Design review of a nanobody against a BlaI/MecI/CopY family regulator

The target is a transcriptional regulator of the BlaI/MecI/CopY family from Bacteroidota. Its site combines a helical surface with neighbouring loops, and the binder is a 118-residue nanobody.

Target sequence: MKSSKQENNTSEPTKSELEILQVLWQYGPSTVRFVNDKLNEQKREVNYMSTQKLMLIMLDKGFVTKDASQMTHIYKAAVDENKTKGFLLDRVVDNLFNGSASSLMMQLLGNKKISPEEMEEFKELIKKIDQKS

Starting nanobody: QVQLVESGGGLVQAGGSLRLSCAASGSTSSINRRGWYRQAPGKERELVAAIDYLTDSTYYADSVKGRFTISRDNAKNTVYLQMNSLKPEDTAVYYCAAATWETDDPYWGQGTQVTVSS

The predicted pose of the binder on its target:
């Protein structure tokens, strides 16, 4: 069955939209000022009006919701973090790695510095997956 | 700093009308929303009406929807609350408020008394 028309009309989050979603997922419902402050903590210069306009666009796209019953609006993510990241990852796998998740994994292991702690977490995850199958 | 001055309050009979005005002065370029709160004795302040500068979207509390209208005159940095079909339950101190993109705390006016007699 075909996805809803809203999915067909909704583009995936842009890089900047995803940065805002990550703030909302991590910190919960937030003002535009709080989101803008968090974006600037990452040493990326973003002015308030740009953040506000983008959050209004995201509201129209359905990525966030707004509580307007207080003078200062509170926004929260309206899309699930795990589903959103899963969708984007699936697209990367399909479009850049010909549907092969193992090819993506080999690319990450070959071209990315993995901390010893991250490597151990990865090994433990693989062990858990093998034990469950 | 933003200063807000309300005017237009007073005593009115039930069913009557009043128009409140709120003039803003000072550093007004960062204002992104204007609104009216009211507070009856012993009650919490409640947002009654608001207007967003960027979108011109309005908000009204359910208790005043259809009776109150917020509007603005950008040239005068003034917002208005037209209050029609007033009820004794509308009796309160009405406060003008302005939100800015610089802080989460709104600026407040001094308040103006509205009294609706039966």

The target presents Arg33, Tyr48, Gln52, Lys53 and Leu56 on helices, and Thr31 and Ser69 through His73 on loops. Numbering is sequential along each chain, with no antibody scheme, and both chains have an Arg33. All structures and outcomes come from comparing predicted interfaces, and none is measured.

The first step, glutamate 102 to leucine in the binder's CDR3, leaves an equally good binder in prediction. Either side chain only grazes target Arg33, so the charge seems to contribute little. The starting sequence remains the working design, which takes up a replacement only when it brings an improvement.

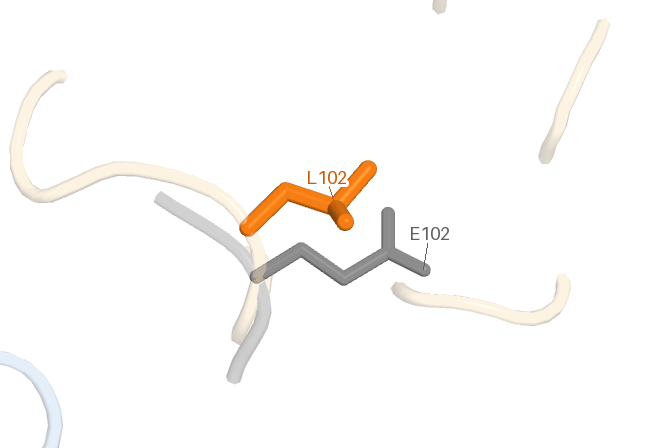
Glutamate 102 to leucine, with the old side chain gray and the new one orange; target residues, blue in other close-ups, are too distant to be drawn. In every panel, a dashed line is a polar contact in that particular model; some don't hold up in repeat predictions, and the text doesn't count them.

Carrying tryptophan 101 to proline, the modelled complex appears as stable as the working design. Proline rests against target Tyr48 as tryptophan does, and its backbone hydrogen-bonds to target Arg33, while binder Tyr59 gains contact with target Ala68. A large aromatic ring seems dispensable here.

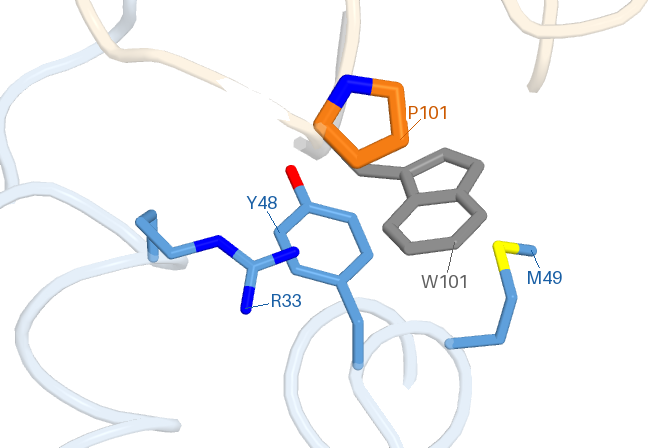
Tryptophan 101 to proline, with target Arg33, Tyr48 and Met49.

With aspartate 52 to leucine in CDR2, the nanobody is predicted to bind less avidly. Aspartate only brushes target His73, and the leucine variant cannot be placed reliably. A small polar residue may suit this spot, but the contacts do not explain the loss.

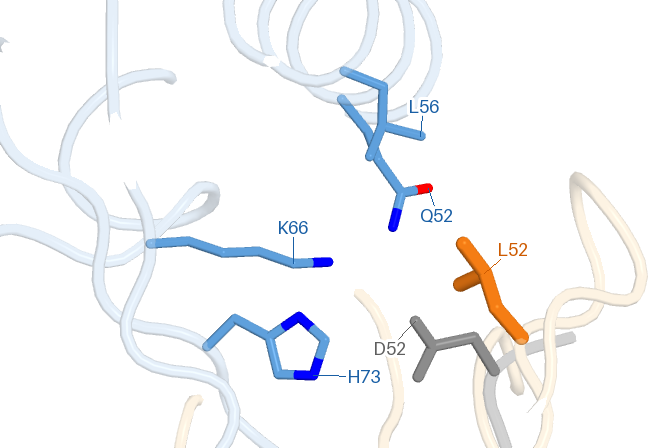
Aspartate 52 to leucine, with target Gln52, Leu56, Lys66 and His73.

Were the binder to change tyrosine 59 to isoleucine, the expected result would be no change in binding. This CDR2 tyrosine has no consistent partner, and isoleucine just reaches target Ala68. Binder Arg33 loses its hydrogen bond to target His73 at no evident cost.

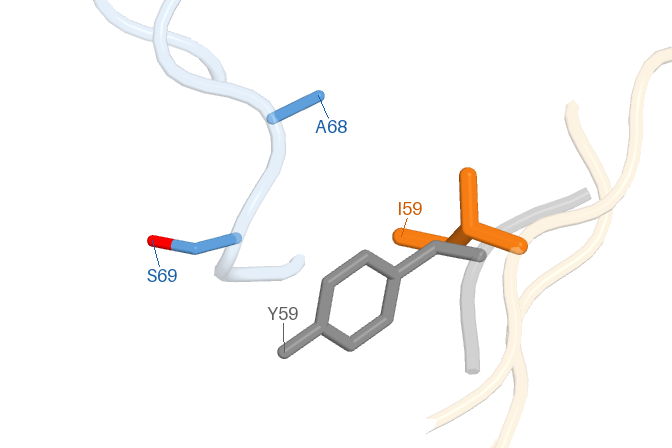
Tyrosine 59 to isoleucine, with target Ala68 and Ser69.

Changing the binder's arginine 33 to asparagine, in CDR1, leaves predicted binding about the same. Arginine hydrogen-bonds to target His73 and the Gln70 backbone, and lies against Met71 and His73. Asparagine keeps the Met71 contact and bonds to that residue's backbone instead, which may compensate. Binder Asp104 also stops packing against target Thr31.

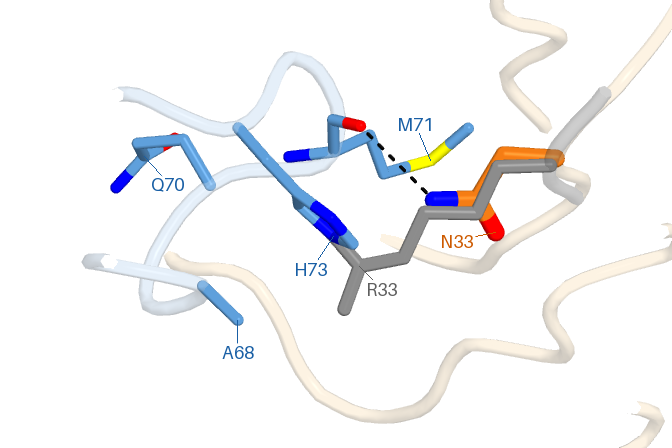
Binder arginine 33 to asparagine, with target Ala68, Gln70, Met71 and His73.

When the binder carries both arginine 33 to lysine and aspartate 104 to threonine, the modelled complex appears less stable, and no dependable pose emerges. In the working design, Asp104 of CDR3 forms a salt bridge with target Arg33 and hydrogen bonds with Thr31 and Thr72. Threonine cannot supply that charge, and lysine offers fewer hydrogen-bonding options than arginine, so either replacement could be responsible.

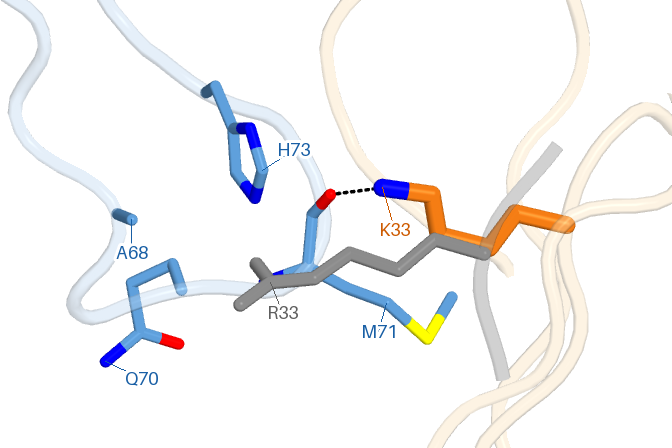
Binder arginine 33 to lysine, with target Ala68, Gln70, Met71 and His73.

With glycine 35 to serine in CDR1, the nanobody is expected to bind far less avidly. Glycine lightly touches target Met71, and the serine variant has no reliable placement. There may be no room for a side chain here, or the nanobody may need glycine's backbone freedom.

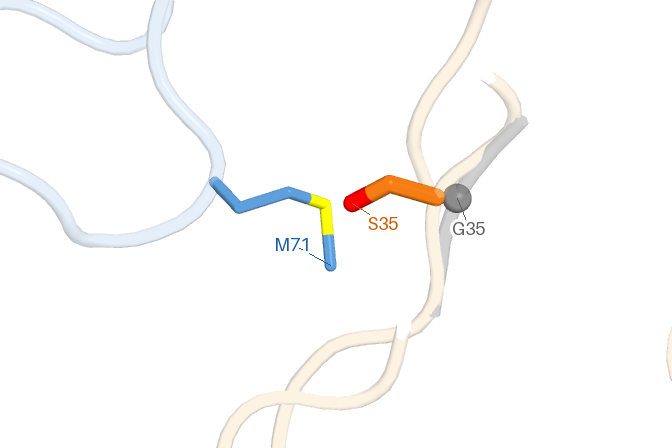
Glycine 35 to serine, laid onto the working design's pose, with target Met71.

Changing arginine 34 to isoleucine in CDR1 brings a predicted improvement in binding. Both residues make only marginal contact with target Met71, so the contacts offer no explanation. A hydrophobic residue may better support the nanobody's local structure. Ile34 enters the working design.

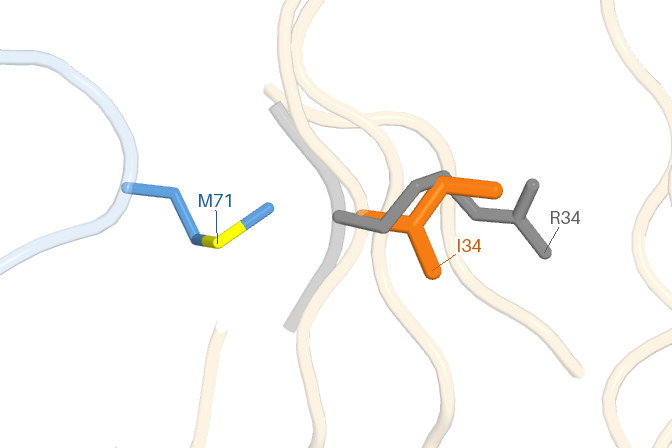
Arginine 34 to isoleucine, with target Met71.

Proline 106 to leucine in CDR3 makes the nanobody a stronger binder in prediction. In the working design proline now only skims target Met71, whereas leucine packs against it. The longer aliphatic side chain plausibly fits the flexible, nonpolar methionine better. Leu106 is carried forward with Ile34.

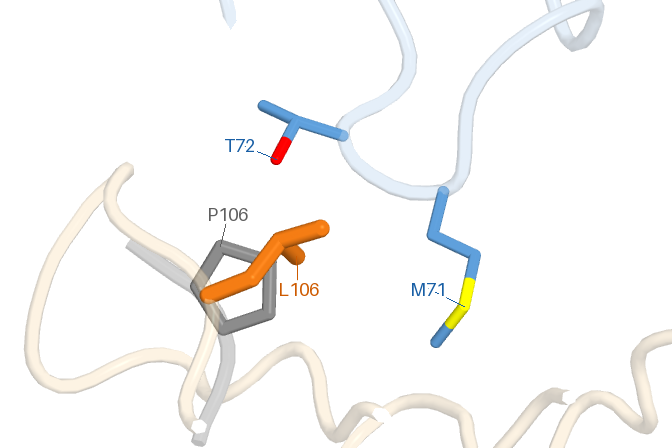
Proline 106 to leucine, with target Met71 and Thr72.

Carrying glycine 35 to proline and tryptophan 101 to tyrosine, the computed complex appears far less stable. Beforehand, Gly35 sits by target Met71, while Trp101 lies against target Tyr48 and bonds through its backbone to target Arg33. The variant yields no trustworthy pose. The serine result casts suspicion on position 35, though this step does not separate the replacements.

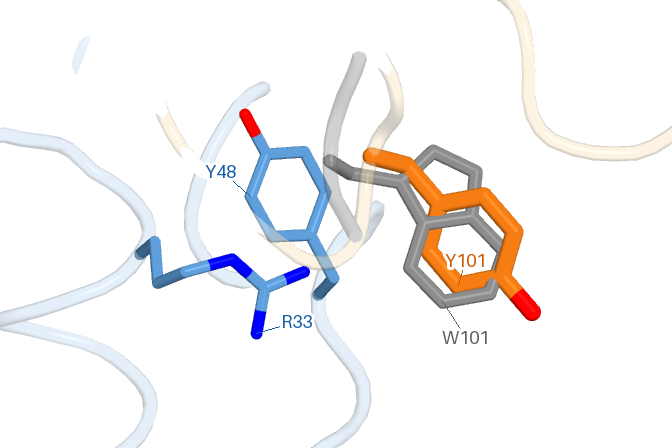
Tryptophan 101 to tyrosine, laid onto the working design's pose, with target Arg33 and Tyr48.

With leucine 106 to alanine, the binder is predicted to hold the target far less tightly. Alanine loses the packing against target Met71 and finds no other lasting contact. This supports the inference that position 106 needs enough hydrophobic reach to meet the methionine.

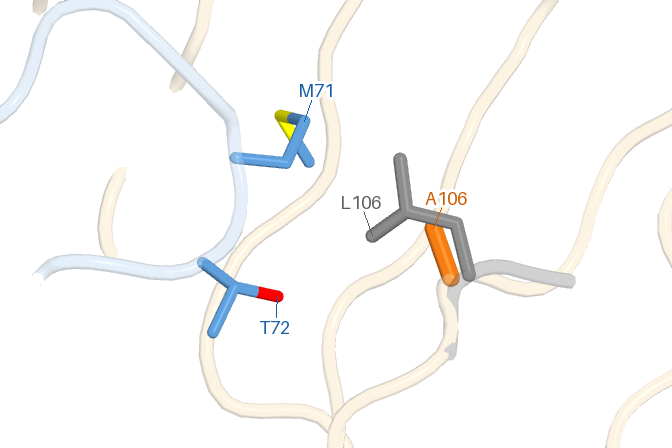
Leucine 106 to alanine, with target Met71 and Thr72.

Were the binder to change aspartate 56 to glycine, no change in binding would be expected. Neither residue at this CDR2 position keeps in contact with the target, which probably explains the tolerance.

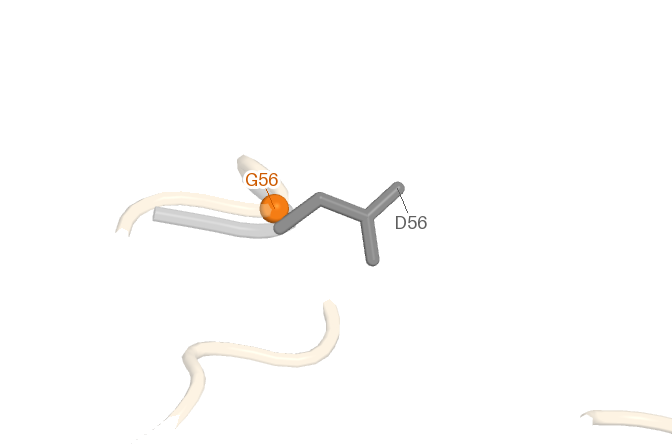
Aspartate 56 to glycine, with no target residue near enough to be drawn.

Isoleucine 34 to methionine, together with glutamate 102 to leucine, leaves an equally good binder in the model. Position 34 still grazes target Met71 and position 102 target Arg33, while binder Leu54 loses contact with target Met49. The result fits position 34 accepting more than one hydrophobic side chain. The working design keeps Ile34 and Glu102.

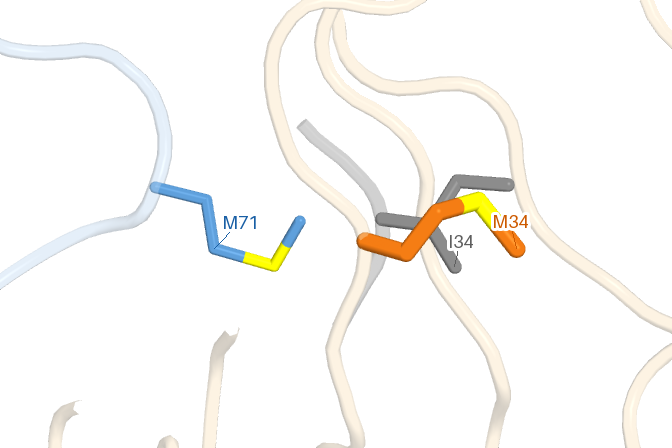
Isoleucine 34 to methionine, with target Met71.

Carrying glutamate 102 to leucine alone, now alongside Ile34 and Leu106, the predicted complex appears as stable as the working design. Contact with target Arg33 is faint before and after, as in the first step.

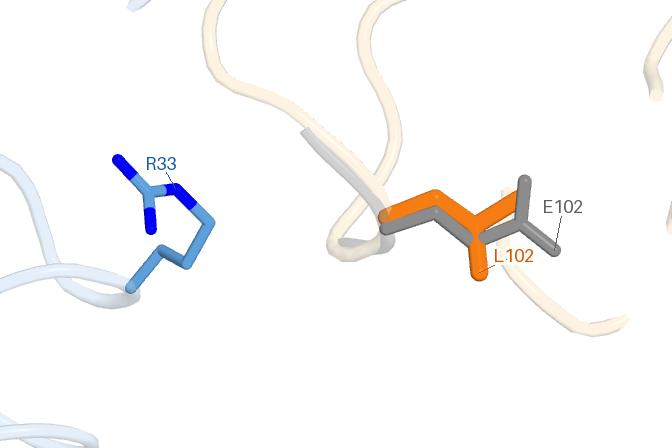
Glutamate 102 to leucine, with target Arg33.

With asparagine 32 to aspartate in CDR1 and tryptophan 101 to glutamate in CDR3, the nanobody is predicted to bind more avidly. Asn32 hydrogen-bonds to target Tyr48; Asp32 keeps that bond, packs against the tyrosine and adds a bond to target Gln52. Glu101 retains the Tyr48 packing but loses the backbone bond to target Arg33. Elsewhere, binder Arg33 gains packing against target Met71, and binder Leu54 parts from target Met49. The richer bonding at position 32 is a plausible cause, but neither replacement is tested alone. Both join the working design.

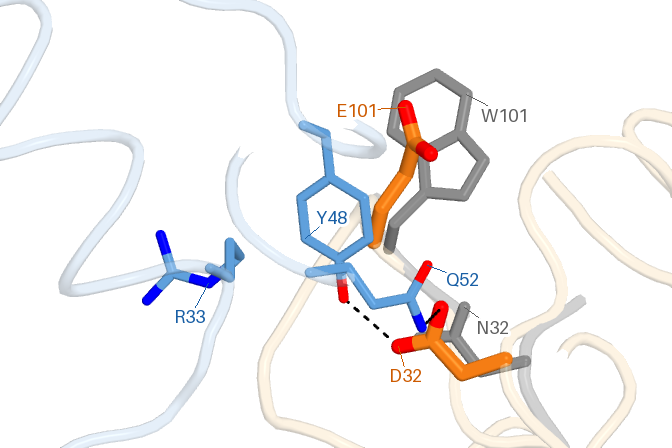
Asparagine 32 to aspartate and tryptophan 101 to glutamate, with target Arg33, Tyr48 and Gln52.

Were the binder to change aspartate 32 to histidine, the expected result would be weaker binding. Histidine preserves the interactions with target Tyr48 but not the bond to Gln52, and binder Ala99 loses contact with target Met71. New packing, of binder Leu54 against target Met49 and binder Asp104 against target Arg33 and Thr72, does not appear to compensate. The compact carboxylate seems better suited to bridging Tyr48 and Gln52.

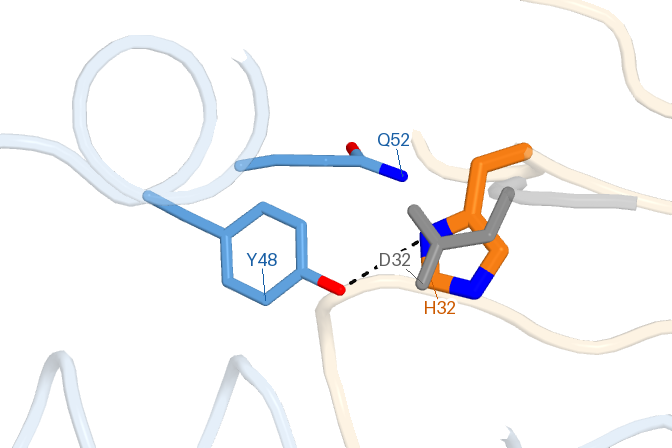
Aspartate 32 to histidine, with target Tyr48 and Gln52.

Aspartate 104 to tyrosine leaves a far weaker binder in prediction. Tyrosine lies against target Arg33 and hydrogen-bonds to target Asp37, but gives up the salt bridge and the bonds to Thr31 and Thr72. The effects spread: binder Asp32 loses its bond to target Gln52, and binder Tyr37 its bonds to target Gln70 and Met71. New bonds link binder Arg33 to the target backbone at Ala68 and Gln70, and binder Asp52 to target His73. This suggests that a bulky neutral ring removes an anchor and shifts the interface.

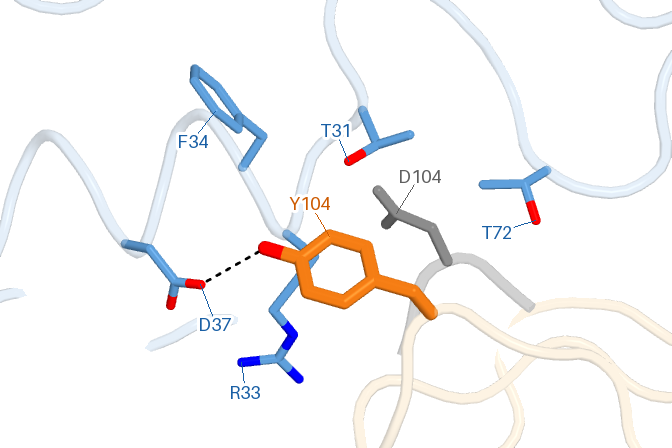
Aspartate 104 to tyrosine, with target Thr31, Arg33, Phe34, Asp37 and Thr72.

Carrying glutamate 102 to threonine, the modelled complex appears as stable as the working design. Threonine, like glutamate and leucine, only brushes target Arg33, and Glu102 stays.

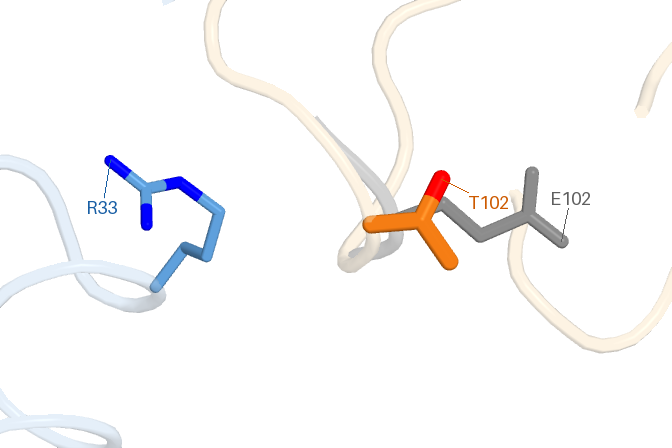
Glutamate 102 to threonine, with target Arg33.

The best design overall combines asparagine 32 to aspartate, arginine 34 to isoleucine, tryptophan 101 to glutamate and proline 106 to leucine. It is predicted to bind far better than the start, with moderate confidence in the modelled interface.

Final nanobody: QVQLVESGGGLVQAGGSLRLSCAASGSTSSIDRIGWYRQAPGKERELVAAIDYLTDSTYYADSVKGRFTISRDNAKNTVYLQMNSLKPEDTAVYYCAAATEETDDLYWGQGTQVTVSS

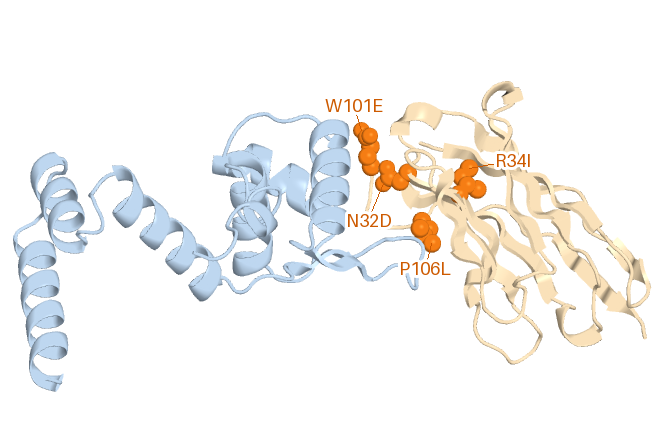
The whole final complex, with the target pale blue, the binder pale orange and the side chains that differ from the start as orange spheres.

The predictions favor a binder that surrounds target Met71 with nonpolar surface, here from Tyr37, Leu47, Ala97, Ala99, Leu106 and the side chain of binder Arg33. Leucine does better at 106 than proline or alanine. Binder Arg33 and Tyr37 also hydrogen-bond to that target loop, and asparagine serves about as well at 33. Nearby, the predictions favor glycine at 35 and a hydrophobic residue at 34.

They also favor aspartate at binder position 104, pairing with target Arg33 and bonding to Thr31 and Thr72, and at 32, alongside Glu101, bridging target Tyr48 and Gln52. Binder Leu54 covers target Gln52, Lys53 and Leu56, though no step varies it. Binder positions 56, 59 and 102 are indifferent to the replacements tried, and 101 need not be aromatic. The choices to avoid, on these predictions, are serine and probably any other side chain at 35, alanine at 106, leucine at 52, histidine at 32 and giving up the carboxylate at 104.